The target was an anti-sigma factor antagonist from Mycobacteriales, and the binder was a 121-residue nanobody. The site was a largely helical surface with small and hydrophobic side chains alongside polar and charged ones.

Target sequence: MKADSFEPVVVDDDQDASPAGRALALISTRRDQLTILTAHGSIDLLTVPRLGAAVLEAASGQPRGLIIDLTATDFLASSGIAALLAARDTITPSGRFGLVGDHPAITRPLQMTGFDRTLALYATLADAFAAMTQD

Starting nanobody: EVQLVESGGGLVQPGGSLRLSCAASGSIFSIFIMAWYRQAPGKGRELVAGILSSGYTTYADSVKGRFTISRDNAKNTLYLQMNSLRPEDTAVYYCAFTDLTSIEPGGFAYWGQGTLVTVSS

Folding the sequences together gives this model.
């Protein structure tokens, strides 16, 4: 598989120890024309600007799809859910969108708002890949 | 209700310039992402440029160096300056705004109706 190189890129390169930098870290990798953003920490009103920057950068490459991997995400606020919906719309006119995560920090807020189905939540990255690479 | 109105499209020769505007009629309480999309005939809609409320910008590779996205925060108006236009830039251009308080299944809370840009000699 010659297209499966991963080249992680930390989206936040702020060298200052800002609270947003300590609260959310994003690693961008690419596989099979999909972009995977792995989010560590919290997605809330303070940190959504970092998520937005990563999403816009991913979208500018016109990927086949964007996966946001939330398996290492500790907290998802309502403003984080709004940002994920915006991320989906940033991609879906031309690409596919999916989320990965199956622990209560992710599933419970999505279920409470009713968006667990809308945001195409997968339990594992492998499930997301299988769904998003089908023609 | 908030409506987005695009303007500034038209017919222009290759190498020419146009400036698109997108004005919001109404209040958007918590803007997050603002973007320009385009849809060429027979093609899907694609992102052209995006800007965050923080001012961070990004561009599709095909328009980098030729297009500039900007906004007027006081007027909730989004702009796209399009220079060195090429025939492949021919498309209907749409603006879209997010609202962090608008959690709807459709994603972006607001879309414009589109403005046609035609680049032809």
């Amino acid at each position: 598989m010659k297209a499966d190189s991963f080249e992680p890129v930390v989206v936040d390169d702020d060298q200052d120890a800002s609270p947003a930098g300590r609260a959310l870290a994003l690693i961008s990798t690419r596989r099979d024309q999909l972009t995977i953003l792995t989010a560590h920490g919290s997605i809330d009103l303070l940190t959504v600007p970092r998520l937005g920057a990563a999403v816009l950068e991913a979208a500018s490459g016109q990927p086949r799809g964007l996966i946001i991997d939330l398996t290492a995400t500790d907290f998802l606020a309502s403003s984080g859910i709004a940002a994920l919906l915006a991320a989906r719309d940033t991609i879906t006119p031309s690409g596919r969108f999916g989320l990965v995560g199956d622990h209560p920090a992710i599933t419970r807020p999505l279920q409470m708002t009713g968006f667990d189905r809308t945001l195409a939540l997968y339990a594992t990255l492998a499930d997301a890949f299988a769904a998003m690479t089908q023609d | 209700e908030v409506q987005l109105v695009e303007s500034g499209g038209g017919l222009v020769q290759p190498g020419g310039s146009l400036r698109l505007s997108c004005a919001a009629s109404g209040s958007i309480f918590s803007i997050f992402i603002m973007a320009w999309y385009r849809q060429a005939p027979g093609k899907g809609r694609e992102l052209v440029a995006g800007i965050l409320s923080s001012g961070y910008t990004t561009y599709a590779d095909s328009v980098k160096g030729r297009f500039t996205i900007s906004r007027d925060n006081a007027k909730n108006t989004l702009y796209l300056q399009m220079n060195s236009l090429r025939p492949e830039d021919t498309a209907v251009y749409y603006c879209a705004f997010t609202d962090l308080t608008s959690i709807e299944p459709g994603g972006f809370a607001y879309w414009g109706q589109g403005t046609l840009v035609t680049v032809s000699s």

All structures and binding outcomes were computed, with no affinity measurements behind them. Numbering runs sequentially along each chain rather than following an antibody scheme. Every swap was made in the nanobody, on the best design so far (the current lead), initially the starting sequence.

## Step 1: Positions 32 and 50

Versus the current lead, p.Phe32Tyr + p.Gly50Arg was predicted to be a much weaker binder. In CDR1, Phe32 had rested against target Val48, Gly52, Ala83 and Ala86, while CDR2's Gly50 grazed target Leu56. The variant could not be docked reliably. Either a hydroxyl in that nonpolar patch or a bulky charge beside the leucine may have interfered.

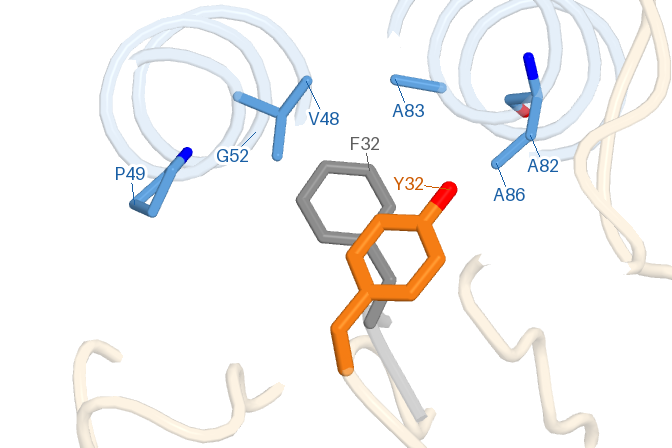
p.Phe32Tyr overlaid on the earlier pose near target Val48, Gly52 and Ala86, with the old side chain gray, the new one orange and target residues blue. The close-ups each come from a single predicted structure, whose polar contacts are dashed; only those that persist from model to model count as bonds in the text.

## Step 2: Positions 52 and 108

With p.Leu52Val + p.Phe108Tyr, predicted affinity fell far below the lead's. Binder Leu52 had covered target Gly52, Ala53 and Leu56. CDR3's Phe108 had lain against target Asp89 and Thr90, its backbone hydrogen-bonding to Asp89. No dependable binding geometry emerged, and the effects of a shorter side chain and an added hydroxyl could not be separated.

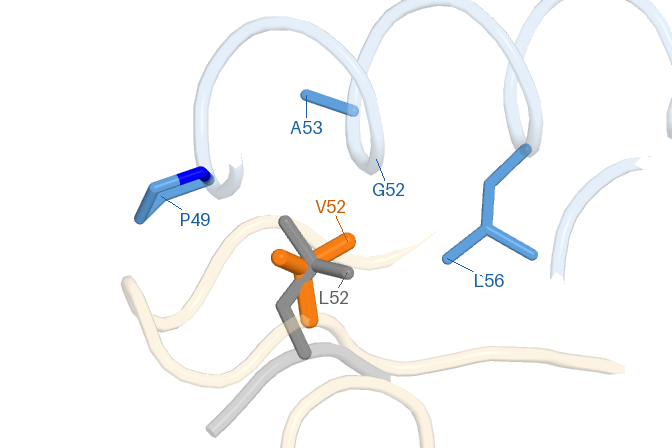
p.Leu52Val beside target Gly52, Ala53 and Leu56.

## Step 3: Positions 59 and 100

The modelled effect of p.Tyr59His + p.Leu100Ala was to reduce binding sharply. Binder Tyr59 had only brushed target Ser60, whereas Leu100 in CDR3 had packed against target Ala82 and Ala83. The variant's placement was uncertain. Lost hydrophobic coverage was a plausible cause, though neither swap was tested alone.

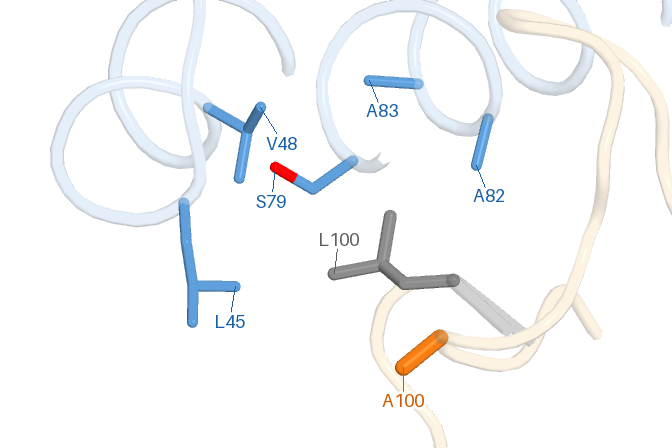
p.Leu100Ala overlaid on the earlier pose near target Ala82 and Ala83.

## Step 4: Positions 50 and 56

Carrying p.Gly50His + p.Tyr56Phe, the binder was expected to attach far less firmly. Binder Tyr56 had contacted target Ala53 and hydrogen-bonded to Glu57. Phenylalanine lacks the hydroxyl that probably made this bond, and histidine added bulk at position 50. Either could explain why no convincing complex formed.

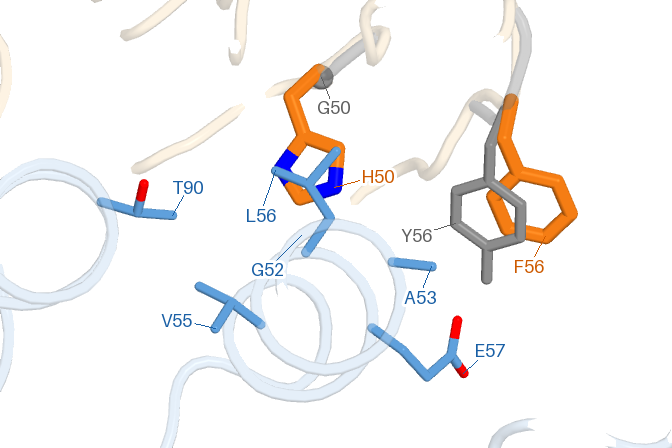
p.Gly50His + p.Tyr56Phe overlaid on the earlier pose near target Ala53, Leu56 and Glu57.

## Step 5: Position 50

The p.Gly50Leu variant was computed to be much weaker than the lead and had no reliable pose. Even a hydrophobic partner for target Leu56 was not accommodated. Together with the arginine and histidine variants, this suggested little room for a large side chain here.

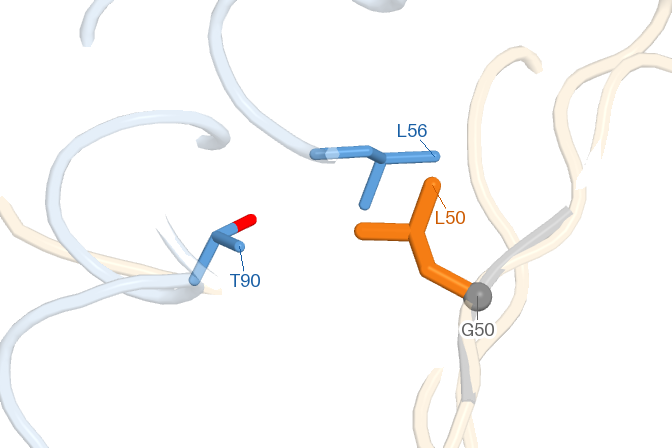
p.Gly50Leu overlaid on the earlier pose near target Leu56 and Thr90.

## Step 6: Positions 106 and 107

For p.Gly106Ser + p.Gly107Asp, predicted affinity was greatly diminished, and docking was inconclusive. Both CDR3 glycines had skimmed target Arg88 and Asp89, with Gly107 also near Leu85. The swaps may have restricted the loop's backbone or brought a repelling charge close to target Asp89.

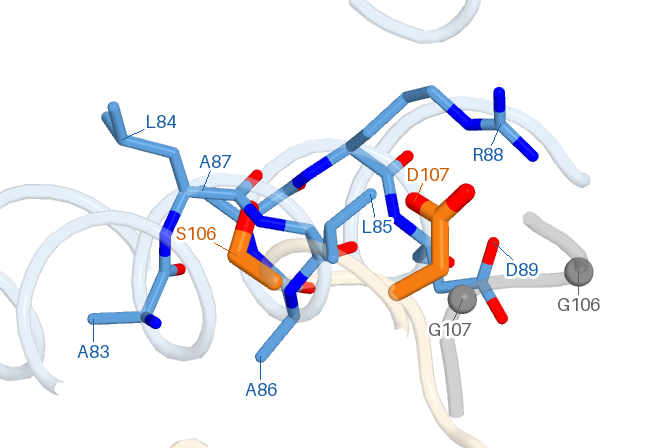
p.Gly106Ser + p.Gly107Asp overlaid on the earlier pose near target Leu85, Arg88 and Asp89.

## Step 7: Positions 56 and 100

Relative to the lead, p.Tyr56Ile + p.Leu100Ala strongly reduced predicted binding and left the pose unresolved. Isoleucine could not offer a side-chain hydrogen bond to target Glu57, and alanine had less reach toward target Ala82 and Ala83. Their separate costs remained unknown.

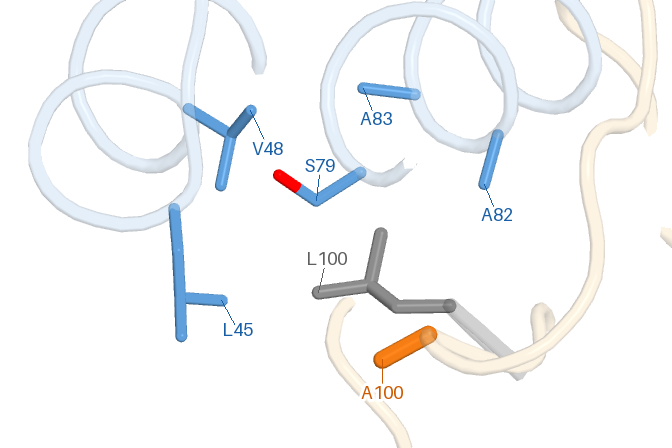
p.Leu100Ala overlaid on the earlier pose near target Val48, Ala82 and Ala83.

## Step 8: Position 52

With p.Leu52Ile, the binder was predicted to hold much less firmly. No trustworthy pose replaced leucine's fit over target Gly52, Ala53 and Leu56. Isoleucine matches leucine in size but, like the earlier valine, branches next to the backbone, so shape probably mattered.

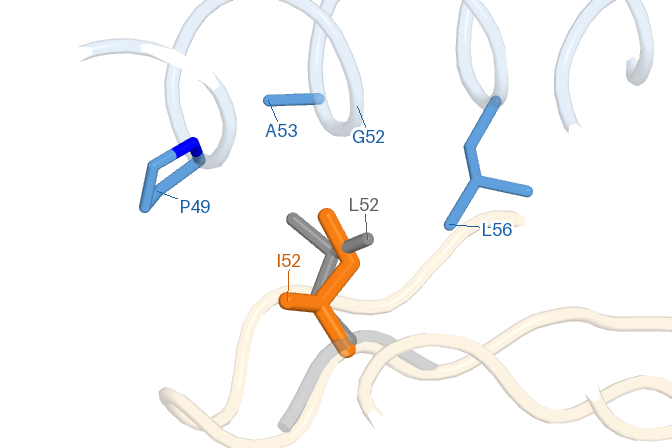
p.Leu52Ile overlaid on the earlier pose near target Gly52, Ala53 and Leu56.

## Step 9: Position 106

Against the lead, p.Gly106Ala was modelled as by far the weaker binder. Glycine's light touch on target Arg88 and Asp89 gave way to no persistent contact. So small a contact change explained little; the loop may have needed a backbone conformation that glycine adopts most easily.

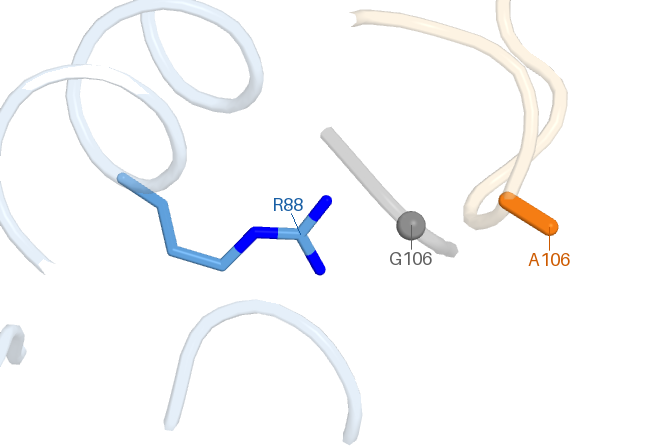
p.Gly106Ala beside target Arg88.

## Step 10: Position 32

Computed affinity for p.Phe32Val dropped steeply, with no well-defined complex. Valine was probably too small to span target Val48, Gly52, Ala83 and Ala86 as the ring had. Hydrophobicity alone did not appear sufficient.

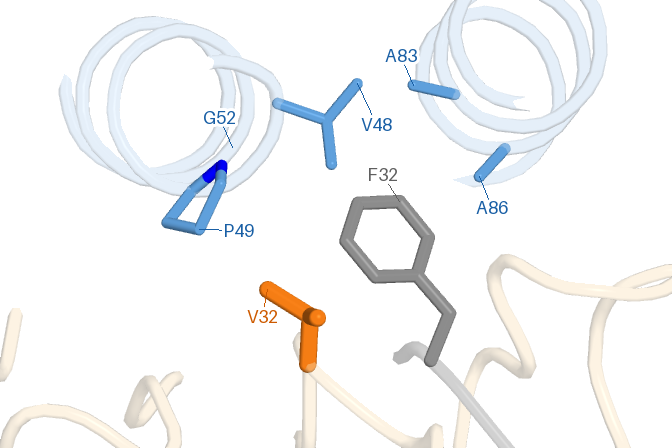
p.Phe32Val beside target Val48, Gly52, Ala83 and Ala86.

## Step 11: Position 107

What p.Gly107Ala did to predicted binding was reduce it greatly, leaving no credible pose. Glycine had lain lightly against target Leu85, Arg88 and Asp89. Since a neutral methyl group was enough to do this, crowding or backbone strain seemed likely.

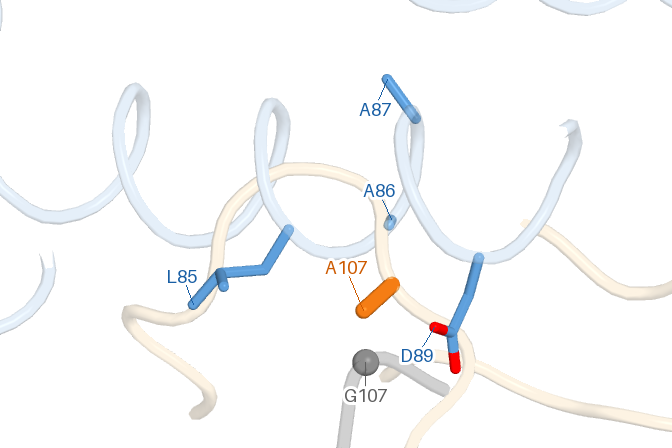
p.Gly107Ala overlaid on the earlier pose near target Leu85, Ala86 and Asp89.

## Step 12: Position 106

Bearing p.Gly106Asp, the binder was expected to attach far more weakly, and its position was uncertain. Aspartate might have paired with target Arg88, but target Asp89 was also close. The serine, alanine and aspartate variants all fitted a preference for glycine itself.

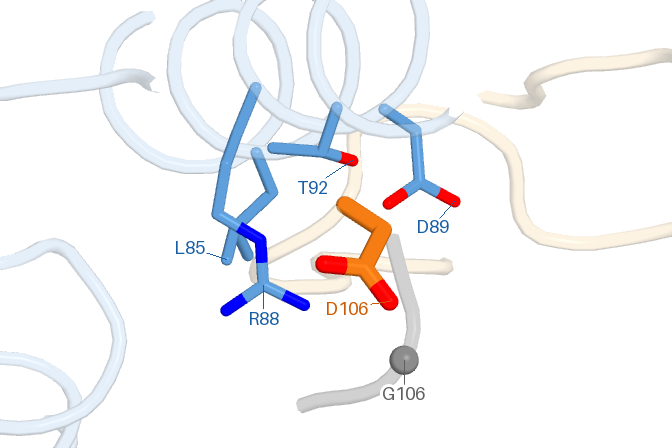
p.Gly106Asp beside target Leu85, Arg88 and Asp89.

## Step 13: Position 58

Versus the lead, p.Thr58Ala was predicted to be a much stronger binder. In CDR2, Thr58 had packed on target Leu56 and Ser60 and hydrogen-bonded to the serine; alanine kept only the Leu56 contact. Framework Tyr37 also lost its hydrogen bond to the backbone of target Asp89. These losses did not explain the gain, although a smaller side chain may have let the surfaces settle together better. This variant became the current lead.

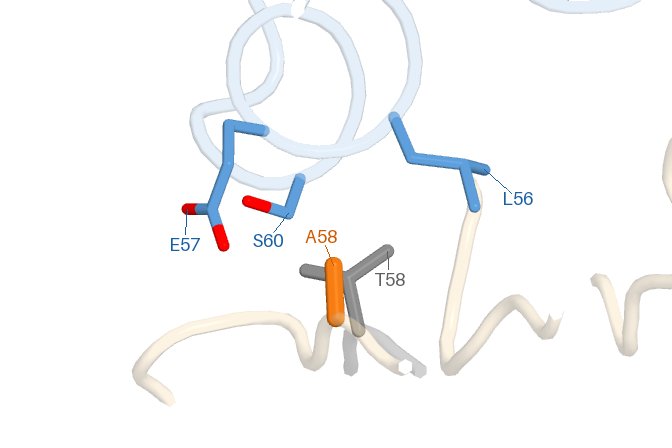
p.Thr58Ala beside target Leu56, Glu57 and Ser60.

## Step 14: Position 100

With p.Leu100Ile, predicted affinity stayed about level with the new lead's. Isoleucine still packed against target Ala82 but no longer against Ala83. This position apparently tolerated a change in branching, unlike binder position 52. The lead kept its leucine.

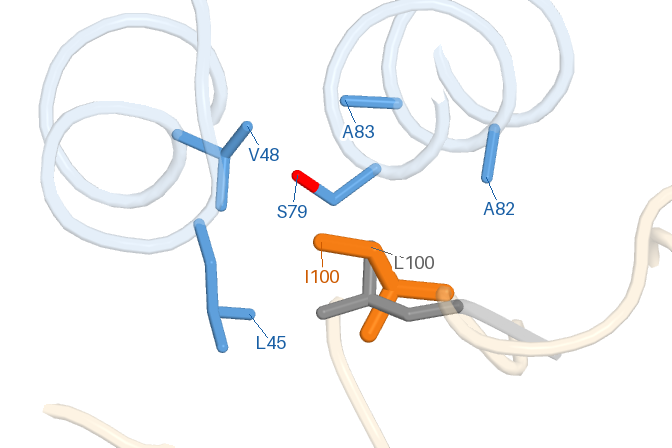
p.Leu100Ile beside target Ala82 and Ala83.

## Step 15: Positions 98 and 104

The modelled effect of p.Thr98Ile + p.Glu104Leu was to improve binding over the lead. In CDR3, Thr98 had packed only on target Ala86, whereas isoleucine also reached Asp89 and Thr90. Leu104, like the glutamate before it, merely grazed target Phe115. Framework Leu47 gained a backbone hydrogen bond to target Gln62. Broader packing by Ile98 was a plausible contributor, but neither swap was isolated. Both were carried forward.

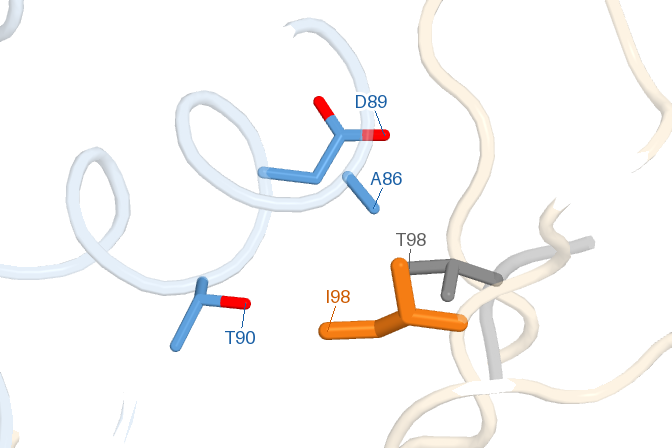
p.Thr98Ile beside target Ala86, Asp89 and Thr90.

## Final design and target preferences

The best design overall carried p.Thr58Ala + p.Thr98Ile + p.Glu104Leu. It was predicted to bind far better than the start, through a confidently modelled interface.

Final nanobody: EVQLVESGGGLVQPGGSLRLSCAASGSIFSIFIMAWYRQAPGKGRELVAGILSSGYTAYADSVKGRFTISRDNAKNTLYLQMNSLRPEDTAVYYCAFIDLTSILPGGFAYWGQGTLVTVSS

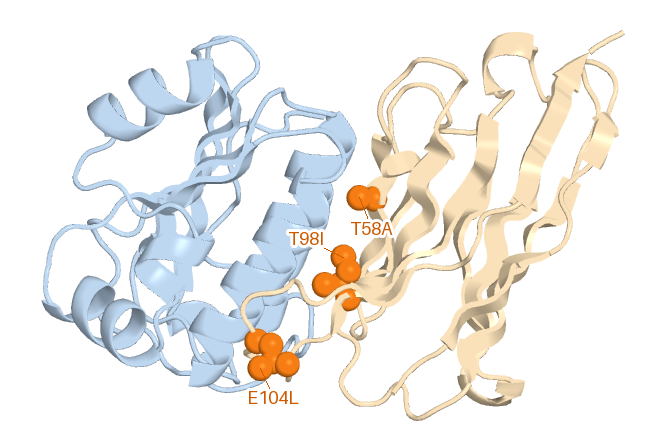
The final complex, with the target pale blue, the binder pale orange and side chains that differ from the start as orange spheres.

The predictions favored well-fitted hydrophobic side chains over the target's helices: binder Phe32 on target Val48, Pro49 and Gly52; binder Leu52 on target Gly52, Ala53 and Leu56; and leucine or isoleucine at binder position 100 on target Ala82. They also favored a small alanine at binder position 58 and, as a pair, Ile98 and Leu104.

In the final model, binder Ile103 and Phe108 packed on target Phe115 and Leu85, respectively, and framework Tyr37, Arg45 and Trp111 surrounded target Pro93. Hydrogen bonds linked binder Tyr56 to target Glu57, binder Glu46 and the Leu47 backbone to target Gln62, binder Tyr37 to the target Thr90 backbone, and the binder Phe108 backbone to target Asp89.

The predictions argued against replacing binder Gly50, Gly106 or Gly107, despite their slight contacts, and against valine at position 32 or isoleucine at 52. Removing the Tyr56 hydroxyl or shortening Leu100 to alanine also looked unfavorable, though only tested alongside other swaps.